# Mutating a nanobody against a bacterial ArsR family regulator

How do you grip a surface where positive and negative charges sit side by side? On this bacterial ArsR family transcriptional regulator, the mostly helical site mixes lysines and arginines with acidic residues and offers little hydrophobic surface. A charge that suits one neighbor can repel the next.

Target: MLETIFGSKNRERVLQFILANNEGYAKEIADFYATSLDPIQKQLEKLELGGVLVSKNVGRTRLFFFNPRYAFLNELKALLEKARSYYSPEEIERLTMRRKRPRRAGKPL

Starting nanobody: EVQLVESGGGLVQPGGSLRLSCTASGMISRISRMGWYRQAPGNQRELAATISSYGYENYADSVKGRFTISRDKNTVYLQMNSLKPEDTAVYYCHLAEEISLDEDNEYWGQGTQVTVSS

The two are predicted to dock like this:
């Protein structure tokens, strides 16, 4: 939905995942979308350098979440929510209805 | 044409150290990531360590705290400390060149053998 604006399908993917789950790390996002790890890592890194995301190390994992100080955070979230409302019902359910699973030390699967 | 030249492999005793280096040459427009993958006999090639153009480091769990990756321009280094027999593998230099936000070209070295045994 936002690929033309963002210039990347993976940028929309990482932002939608973090919107739905409040947080994310590269491997779980890449696995969720069945895509390569490197493009996902690249998007997360660029978004952090640009101040949209922040990260912290949790065990052996770098966890990304929205930067609460990002000046356009509310507008970005509203845009993402609007775009998500046009996804298929199956895609919305898969993205927003994930059951919370206990995180294992180091490597959630 | 991009070429990756590796050095620094060899035979070392358990607990020892090695330093791998890899230099990229040729026309490279934008390096996204450089690093090292390894392959032991009978196993699939696995990530050992990578470093992005922004300085983000990524390590396999099995080497965290023992290996340190660093980069100086077109050269990537892997400092391998406290080596164990399970670190025995061929180590391949890897370079990802950004084509677009969603695509990279990938280049591989020929590999350098690391053997850890008494």
């Amino acid at each position: 939905m936002l690929e033309t604006i963002f210039g990347s399908k993976n940028r929309e993917r990482v932002l939608q995942f973090i919107l739905a789950n409040n947080e994310g790390y590269a491997k779980e996002i890449a696995d969720f979308y069945a895509t390569s790890l490197d493009p996902i890592q690249k998007q997360l890194e660029k978004l952090e350098l640009g101040g949209v995301l922040v990260s912290k190390n949790v065990g052996r994992t770098r966890l990304f979440f929205f930067n609460p100080r990002y000046a356009f955070l509310n507008e970005l979230k509203a845009l993402l929510e609007k775009a998500r409302s046009y996804y298929s019902p199956e895609e919305i359910e898969r993205l927003t209805m994930r059951r919370k699973r206990p995180r294992r030390a180091g490597k959630p699967l | 044409e991009v070429q990756l030249v590796e050095s620094g492999g060899g035979l070392v005793q358990p607990g020892g150290s090695l330093r791998l280096s890899c230099t990229a040459s040729g026309m490279i427009s934008r390096i996204s990531r450089m690093g090292w993958y390894r392959q032991a006999p009978g196993n699939q090639r696995e990530l050992a360590a990578t470093i992005s153009s922004y300085g983000y480091e990524n390590y396999a769990d099995s080497v965290k705290g023992r290996f340190t990756i660093s980069r100086d321009k077109n050269t990537v280094y892997l400092q391998m400390n406290s080596l164990k027999p399970e670190d025995t593998a061929v180590y391949y230099c890897h370079l990802a060149e950004e084509i677009s936000l969603d695509e990279d070209n990938e280049y591989w070295g020929q590999g350098t053998q690391v053997t850890v045994s008494s």

All structures and binding effects here are computed predictions, not experimental measurements. Numbering is sequential along each chain, rather than by an antibody scheme. Mutations are always in the binder, and each design is built on and compared with the best design so far.

## Isoleucine in place of Ser100, phenylalanine in place of Leu101

Under these CDR3 mutations, the interface is predicted to weaken. Originally, both backbones hydrogen-bond to target Lys42, and Leu101 rests against target Ser8 and Lys46. Extra hydrophobic bulk may suit this polar spot poorly, but the variant has no reliable pose to check.

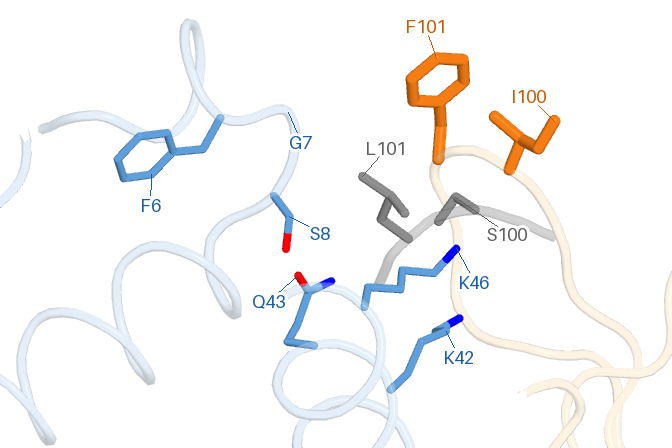
Ile100 and Phe101 on the earlier pose near target Lys42 and Lys46, with old side chains gray, new ones orange and target residues blue. Only one of the repeated predictions is pictured each time, with dashes for its possible hydrogen bonds; some don't hold up in repeat predictions, and the text doesn't count them.

## Leucine in place of Tyr56, lysine in place of Asn58

This CDR2 pair is predicted to impair binding. Tyr56 lies against target Glu45 and Arg62 and hydrogen-bonds to Glu48, while Asn58 only grazes target Gln41. Leucine cannot make that hydrogen bond, but with no dependable pose, neither mutation can be singled out.

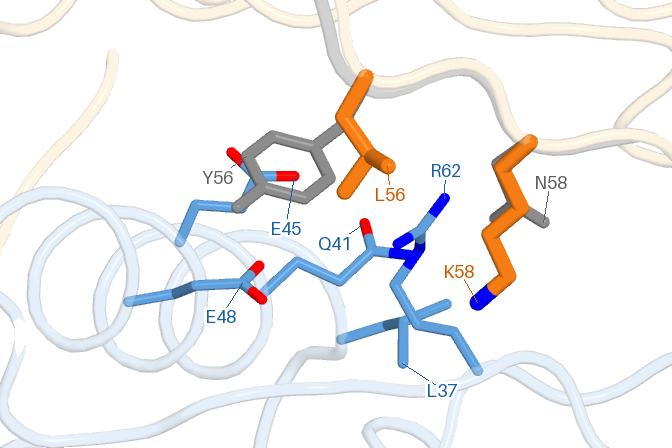
Leu56 and Lys58 on the earlier pose, near target Gln41, Glu48 and Arg62.

## Serine in place of Arg33, asparagine in place of Tyr56

According to the prediction, these mutations make the binder worse at holding the target. Arg33, in CDR1, forms salt bridges with target Asp38 and Glu45. Serine lacks the charge and reach for that, though position 56 changes too and no trustworthy pose emerges.

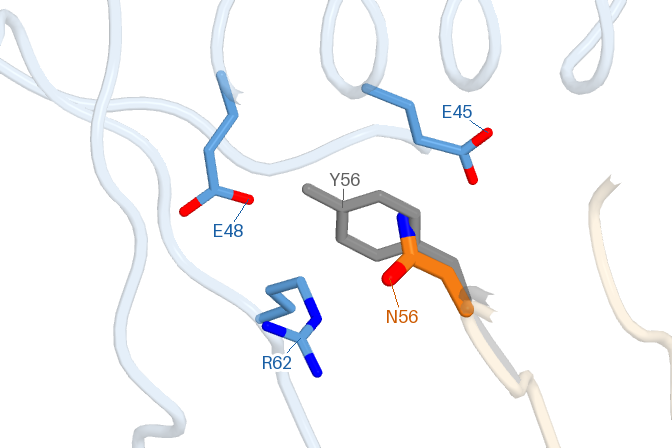
Asn56 on the earlier pose, near target Glu45, Glu48 and Arg62.

## Glutamate in place of Leu101

Glu101 yields a tighter predicted binder. It keeps leucine's backbone hydrogen bonds to target Lys42 and Gln43, and adds salt bridges to Arg11 and Lys46 plus another hydrogen bond to Gln43. Binder Arg30 also no longer sits close to the like-charged target Lys46. An acid apparently suits this basic patch, and this becomes the best design so far.

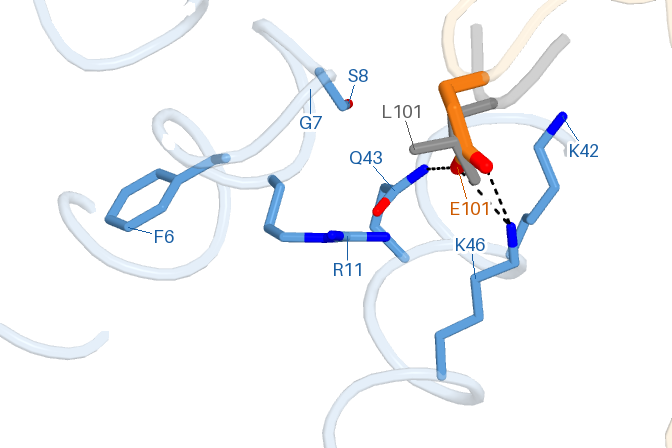
Glutamate in place of Leu101, among target Arg11, Gln43 and Lys46.

## Phenylalanine in place of Tyr54, tyrosine in place of His94

With both applied, modelled binding is enhanced. In CDR2, Phe54 keeps tyrosine's packing against target Lys46 and Leu49 and extends it to Glu45. Position 94, in CDR3, only brushes target Asp38 before and after. The added packing may help, but neither mutation is tested alone, and both carry forward.

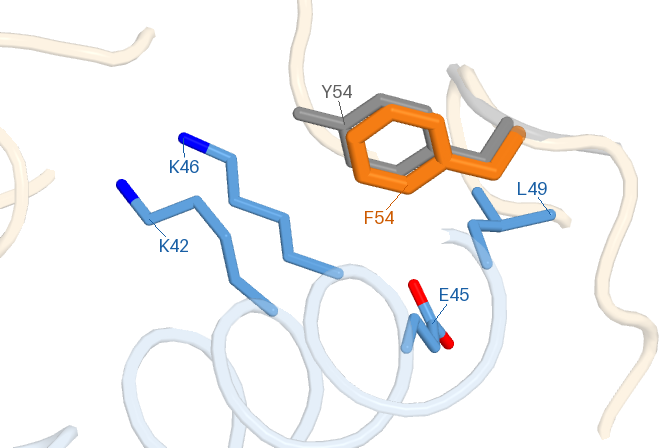
Phenylalanine in place of Tyr54, beside target Glu45, Lys46 and Leu49.

## Serine in place of Ala96

Under Ser96, the predicted interface is neither stronger nor weaker. Alanine at this CDR3 position hardly reaches target Asp38, whereas serine packs against it and hydrogen-bonds to it. Binder Phe54 meanwhile loses its packing on target Glu45, perhaps offsetting the gain. The mutation is not kept here.

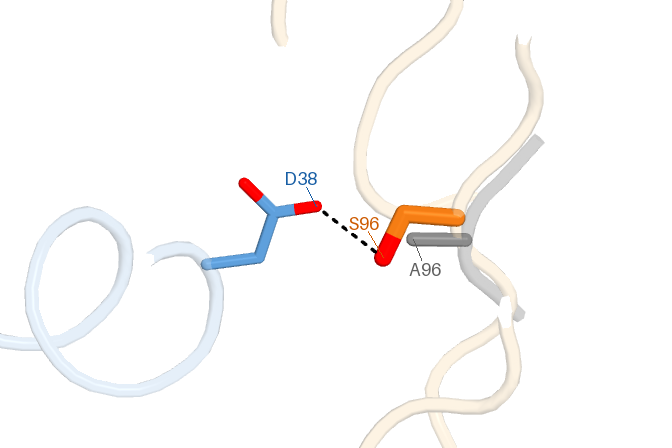
Serine in place of Ala96, beside target Asp38.

## Serine in place of Ala96, asparagine in place of Asp104

Together, these have no appreciable effect on predicted binding. Ser96 again bonds to target Asp38. In CDR3, Asn104 replaces a repulsion from Asp38 with a hydrogen bond and touches target Pro39, but gives up the salt bridge to Lys42. Binder Glu101 also loses target Arg11. The trade looks even, and neither is kept.

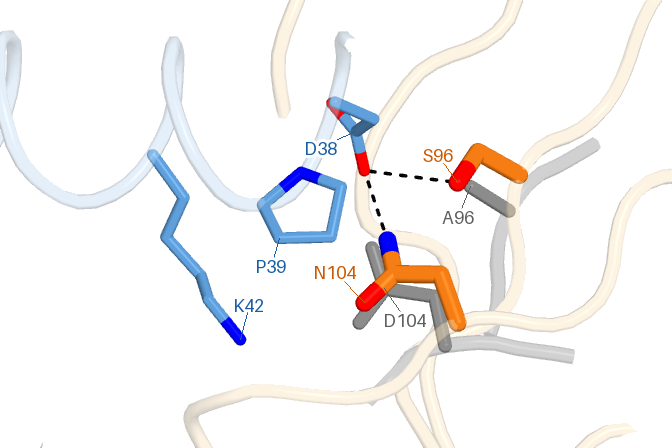
Ser96 and Asn104 near target Asp38, Pro39 and Lys42.

## Aspartate in place of Asn58, serine in place of Ala96

According to the prediction, this pair makes the binder better at holding the target. Where asparagine only skimmed target Gln41, Asp58 forms a salt bridge with Arg62, despite lying near the like-charged Glu45. Ser96 bonds to target Asp38 as before. Since serine alone makes little difference, the aspartate probably supplies the gain. Both join the best design so far.

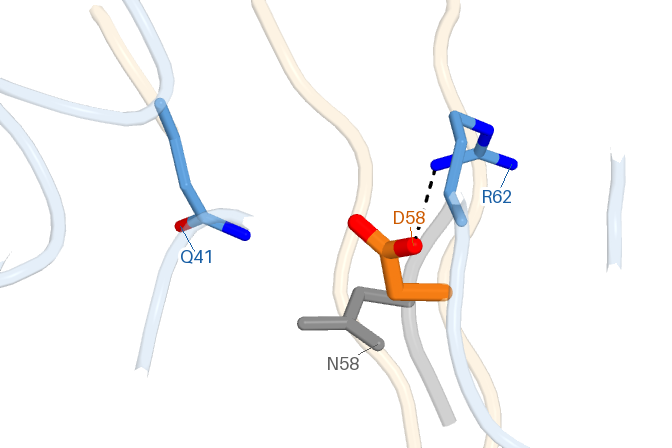
Aspartate in place of Asn58, near target Gln41 and Arg62.

## Asparagine in place of Glu57, histidine in place of Tyr94

These yield a binder predicted to match the best design so far. Asn57, in CDR2, loses a backbone hydrogen bond to target Arg62. Tyr94 by now hydrogen-bonds to target Asp38, which histidine scarcely contacts. Binder Phe54 gains packing on target Lys42, possibly compensating. Neither lost bond looks essential, and the design is set aside.

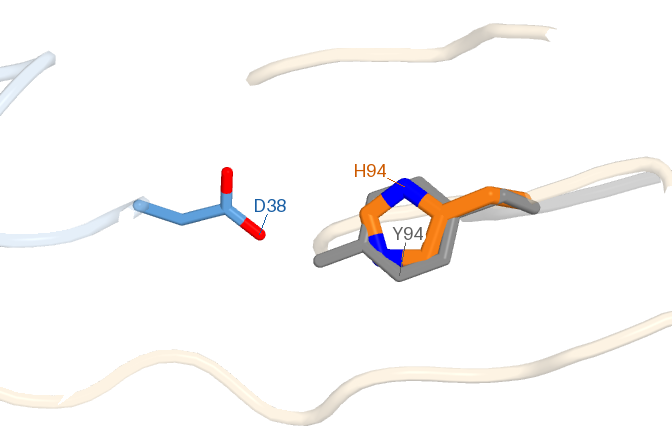
Histidine in place of Tyr94, near target Asp38.

## Aspartate in place of both Glu98 and Glu101

With both CDR3 acids shortened, predicted binding is reduced. Asp98 retains the salt bridge to target Lys42. Asp101 still pairs with target Lys46, but loses Arg11 and the backbone bond to Lys42. That suggests reach matters at 101, although the mutations are not separated.

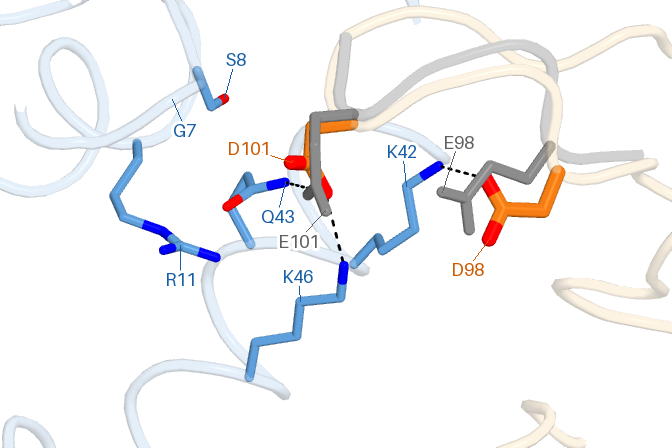
Asp98 and Asp101 near target Arg11, Lys42 and Lys46.

## Tryptophan in place of Arg33

Under Trp33, the predicted interface becomes much weaker, with no credible pose. Arginine bridges target Asp38 and Glu45 and hydrogen-bonds to Gln41. A bulky, neutral ring cannot pair with either acid, which likely explains the loss.

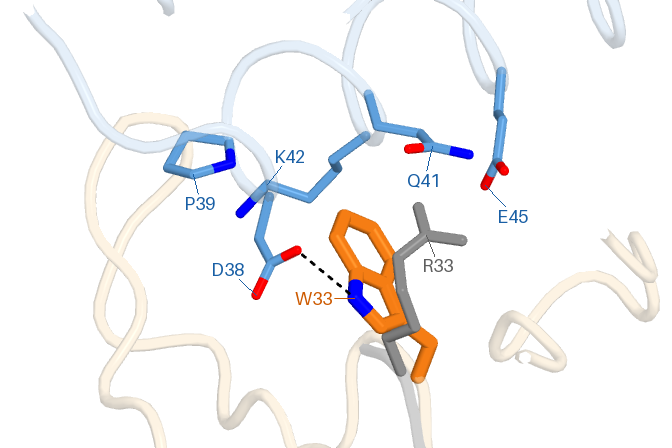
Tryptophan in place of Arg33, near target Asp38, Gln41 and Glu45.

## Methionine in place of Tyr56, leucine in place of Glu98

This pair is predicted to impair binding severely. It removes Tyr56's hydrogen bond to target Glu48 and Glu98's salt bridge to target Lys42. Hydrophobic side chains can replace neither, but without a reliable pose the cost cannot be apportioned.

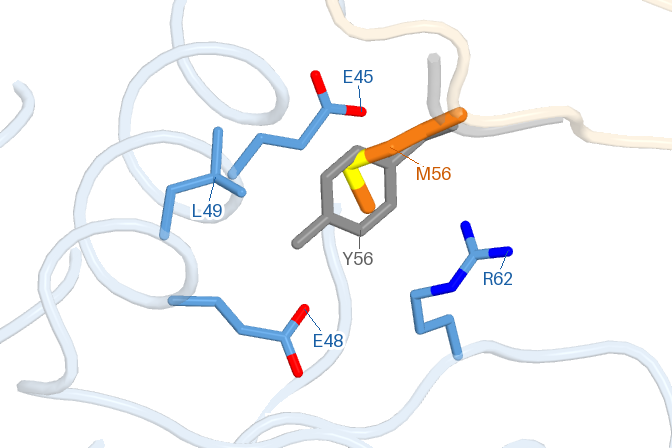
Met56 on the earlier pose, near target Glu45, Glu48 and Arg62.

## Asparagine in place of Arg33, phenylalanine in place of Tyr56

According to the prediction, these make the binder far worse at holding the target. Asn33 offers only a hydrogen bond to target Asp38 instead of arginine's salt bridges. Phe56 still lies against target Glu45 and Arg62 but loses Glu48. The pose shifts, and binder Glu57 and Asp58 both lose their bonds to Arg62. Either mutation could be responsible.

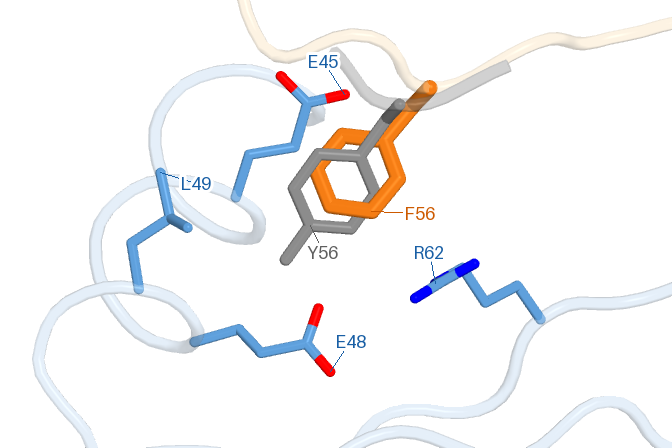
Phenylalanine in place of Tyr56, near target Glu45, Glu48 and Arg62.

## Serine in place of Tyr56

Ser56 yields a much looser predicted binder. It hydrogen-bonds to target Arg62 but gives up tyrosine's packing on Glu45, Glu48 and Arg62, along with the bond to Glu48. Binder Glu57 and Asp58 lose their bonds to Arg62 too. Serine may simply be too small to support this part of CDR2.

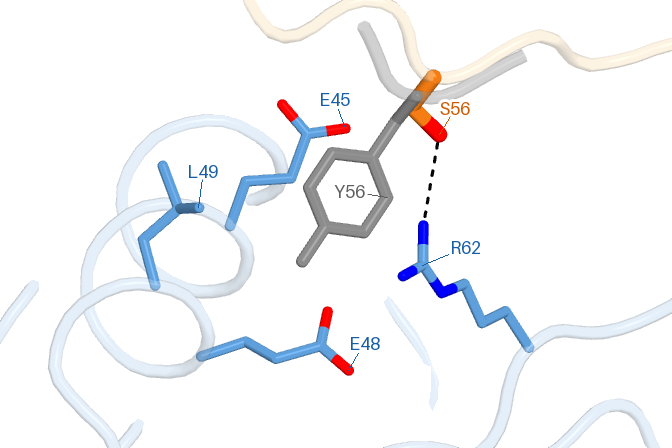
Serine in place of Tyr56, near target Glu45, Glu48 and Arg62.

## Valine in place of Tyr56, arginine in place of Tyr94

With both applied, predicted binding is maintained. Val56 packs only against target Glu45, and binder Asp58 loses its salt bridge to target Arg62. Arg94, however, turns tyrosine's hydrogen bond with target Asp38 into a salt bridge, and binder Asp104's repulsion from Asp38 disappears. Gains there may balance the losses, so Tyr56 is replaceable in at least this context. The pair is not kept.

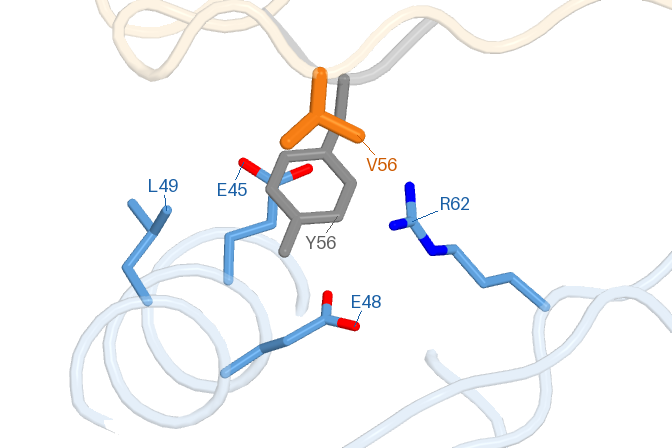
Valine in place of Tyr56, near target Glu45, Glu48 and Arg62.

## Serine in place of Phe54

Under Ser54, the modelled interface becomes much weaker. Phenylalanine covers target Glu45, Lys46 and Leu49, while serine just grazes Glu45 and Leu49. Binder Arg33 also loses target Gln41 and its salt bridge to Glu45. The ring seems to provide packing and to steady neighboring contacts.

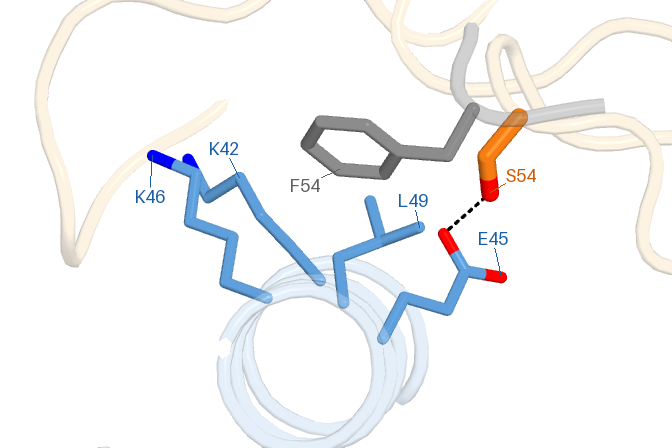
Serine in place of Phe54, near target Glu45, Lys46 and Leu49.

## Threonine in place of Ser52, glycine in place of Glu101

These mutations are predicted to impair binding sharply. Ser52, in CDR2, hydrogen-bonds to target Glu45, and threonine's extra methyl could crowd it. Glycine removes the salt bridges to target Arg11 and Lys46 and may loosen CDR3. With no dependable pose, both explanations remain tentative.

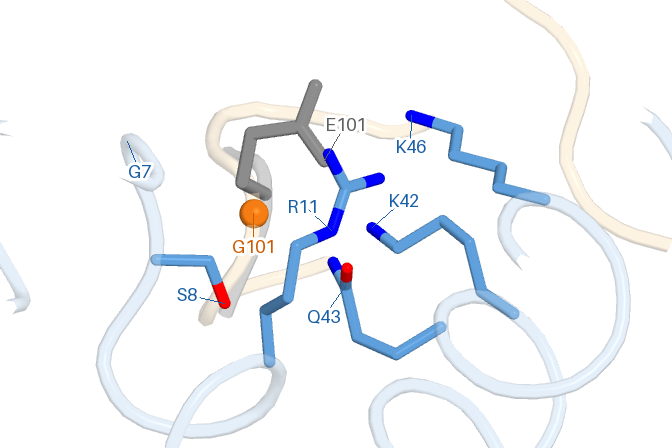
Glycine in place of Glu101, near target Arg11, Gln43 and Lys46.

## The resulting nanobody

The best design overall carries Phe54, Asp58, Tyr94, Ser96 and Glu101. It is predicted to bind far better than the starting nanobody, with moderate confidence in the modelled interface.

Final sequence: EVQLVESGGGLVQPGGSLRLSCTASGMISRISRMGWYRQAPGNQRELAATISSFGYEDYADSVKGRFTISRDKNTVYLQMNSLKPEDTAVYYCYLSEEISEDEDNEYWGQGTQVTVSS

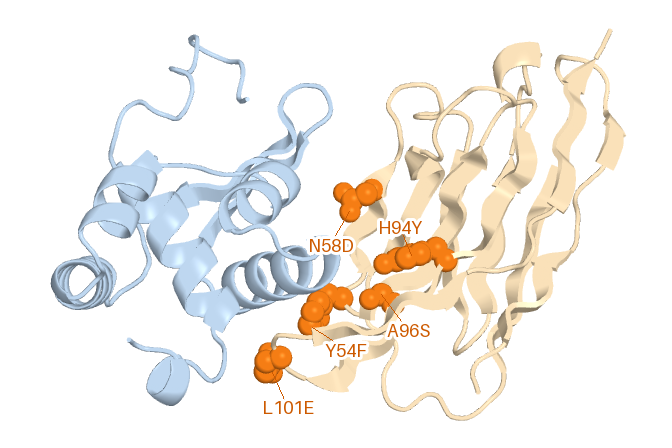
The final complex, with the target pale blue, the binder pale orange and mutated side chains as orange spheres.

## What this target wants from a binder

The predictions favor charges matched to each patch: arginine at binder position 33 for target Asp38 and Glu45, glutamate at 101 for Arg11 and Lys46, and aspartate at 58 for Arg62. Binder Glu98 and Asp104 pair with target Lys42, though the latter's charge appears negotiable.

They also favor an aromatic ring at binder position 54, over target Lys46 and Leu49, and tyrosine at 56, against Glu45, Glu48 and Arg62. Valine at 56 holds level alongside Arg94, the only setting tried. Binder positions 94 and 96 are more forgiving, and an extra hydrogen bond to target Asp38 does not guarantee a gain.

On these predictions, avoid replacing Arg33 with a neutral residue, shrinking either CDR2 ring to serine, or shortening Glu98 and Glu101 together.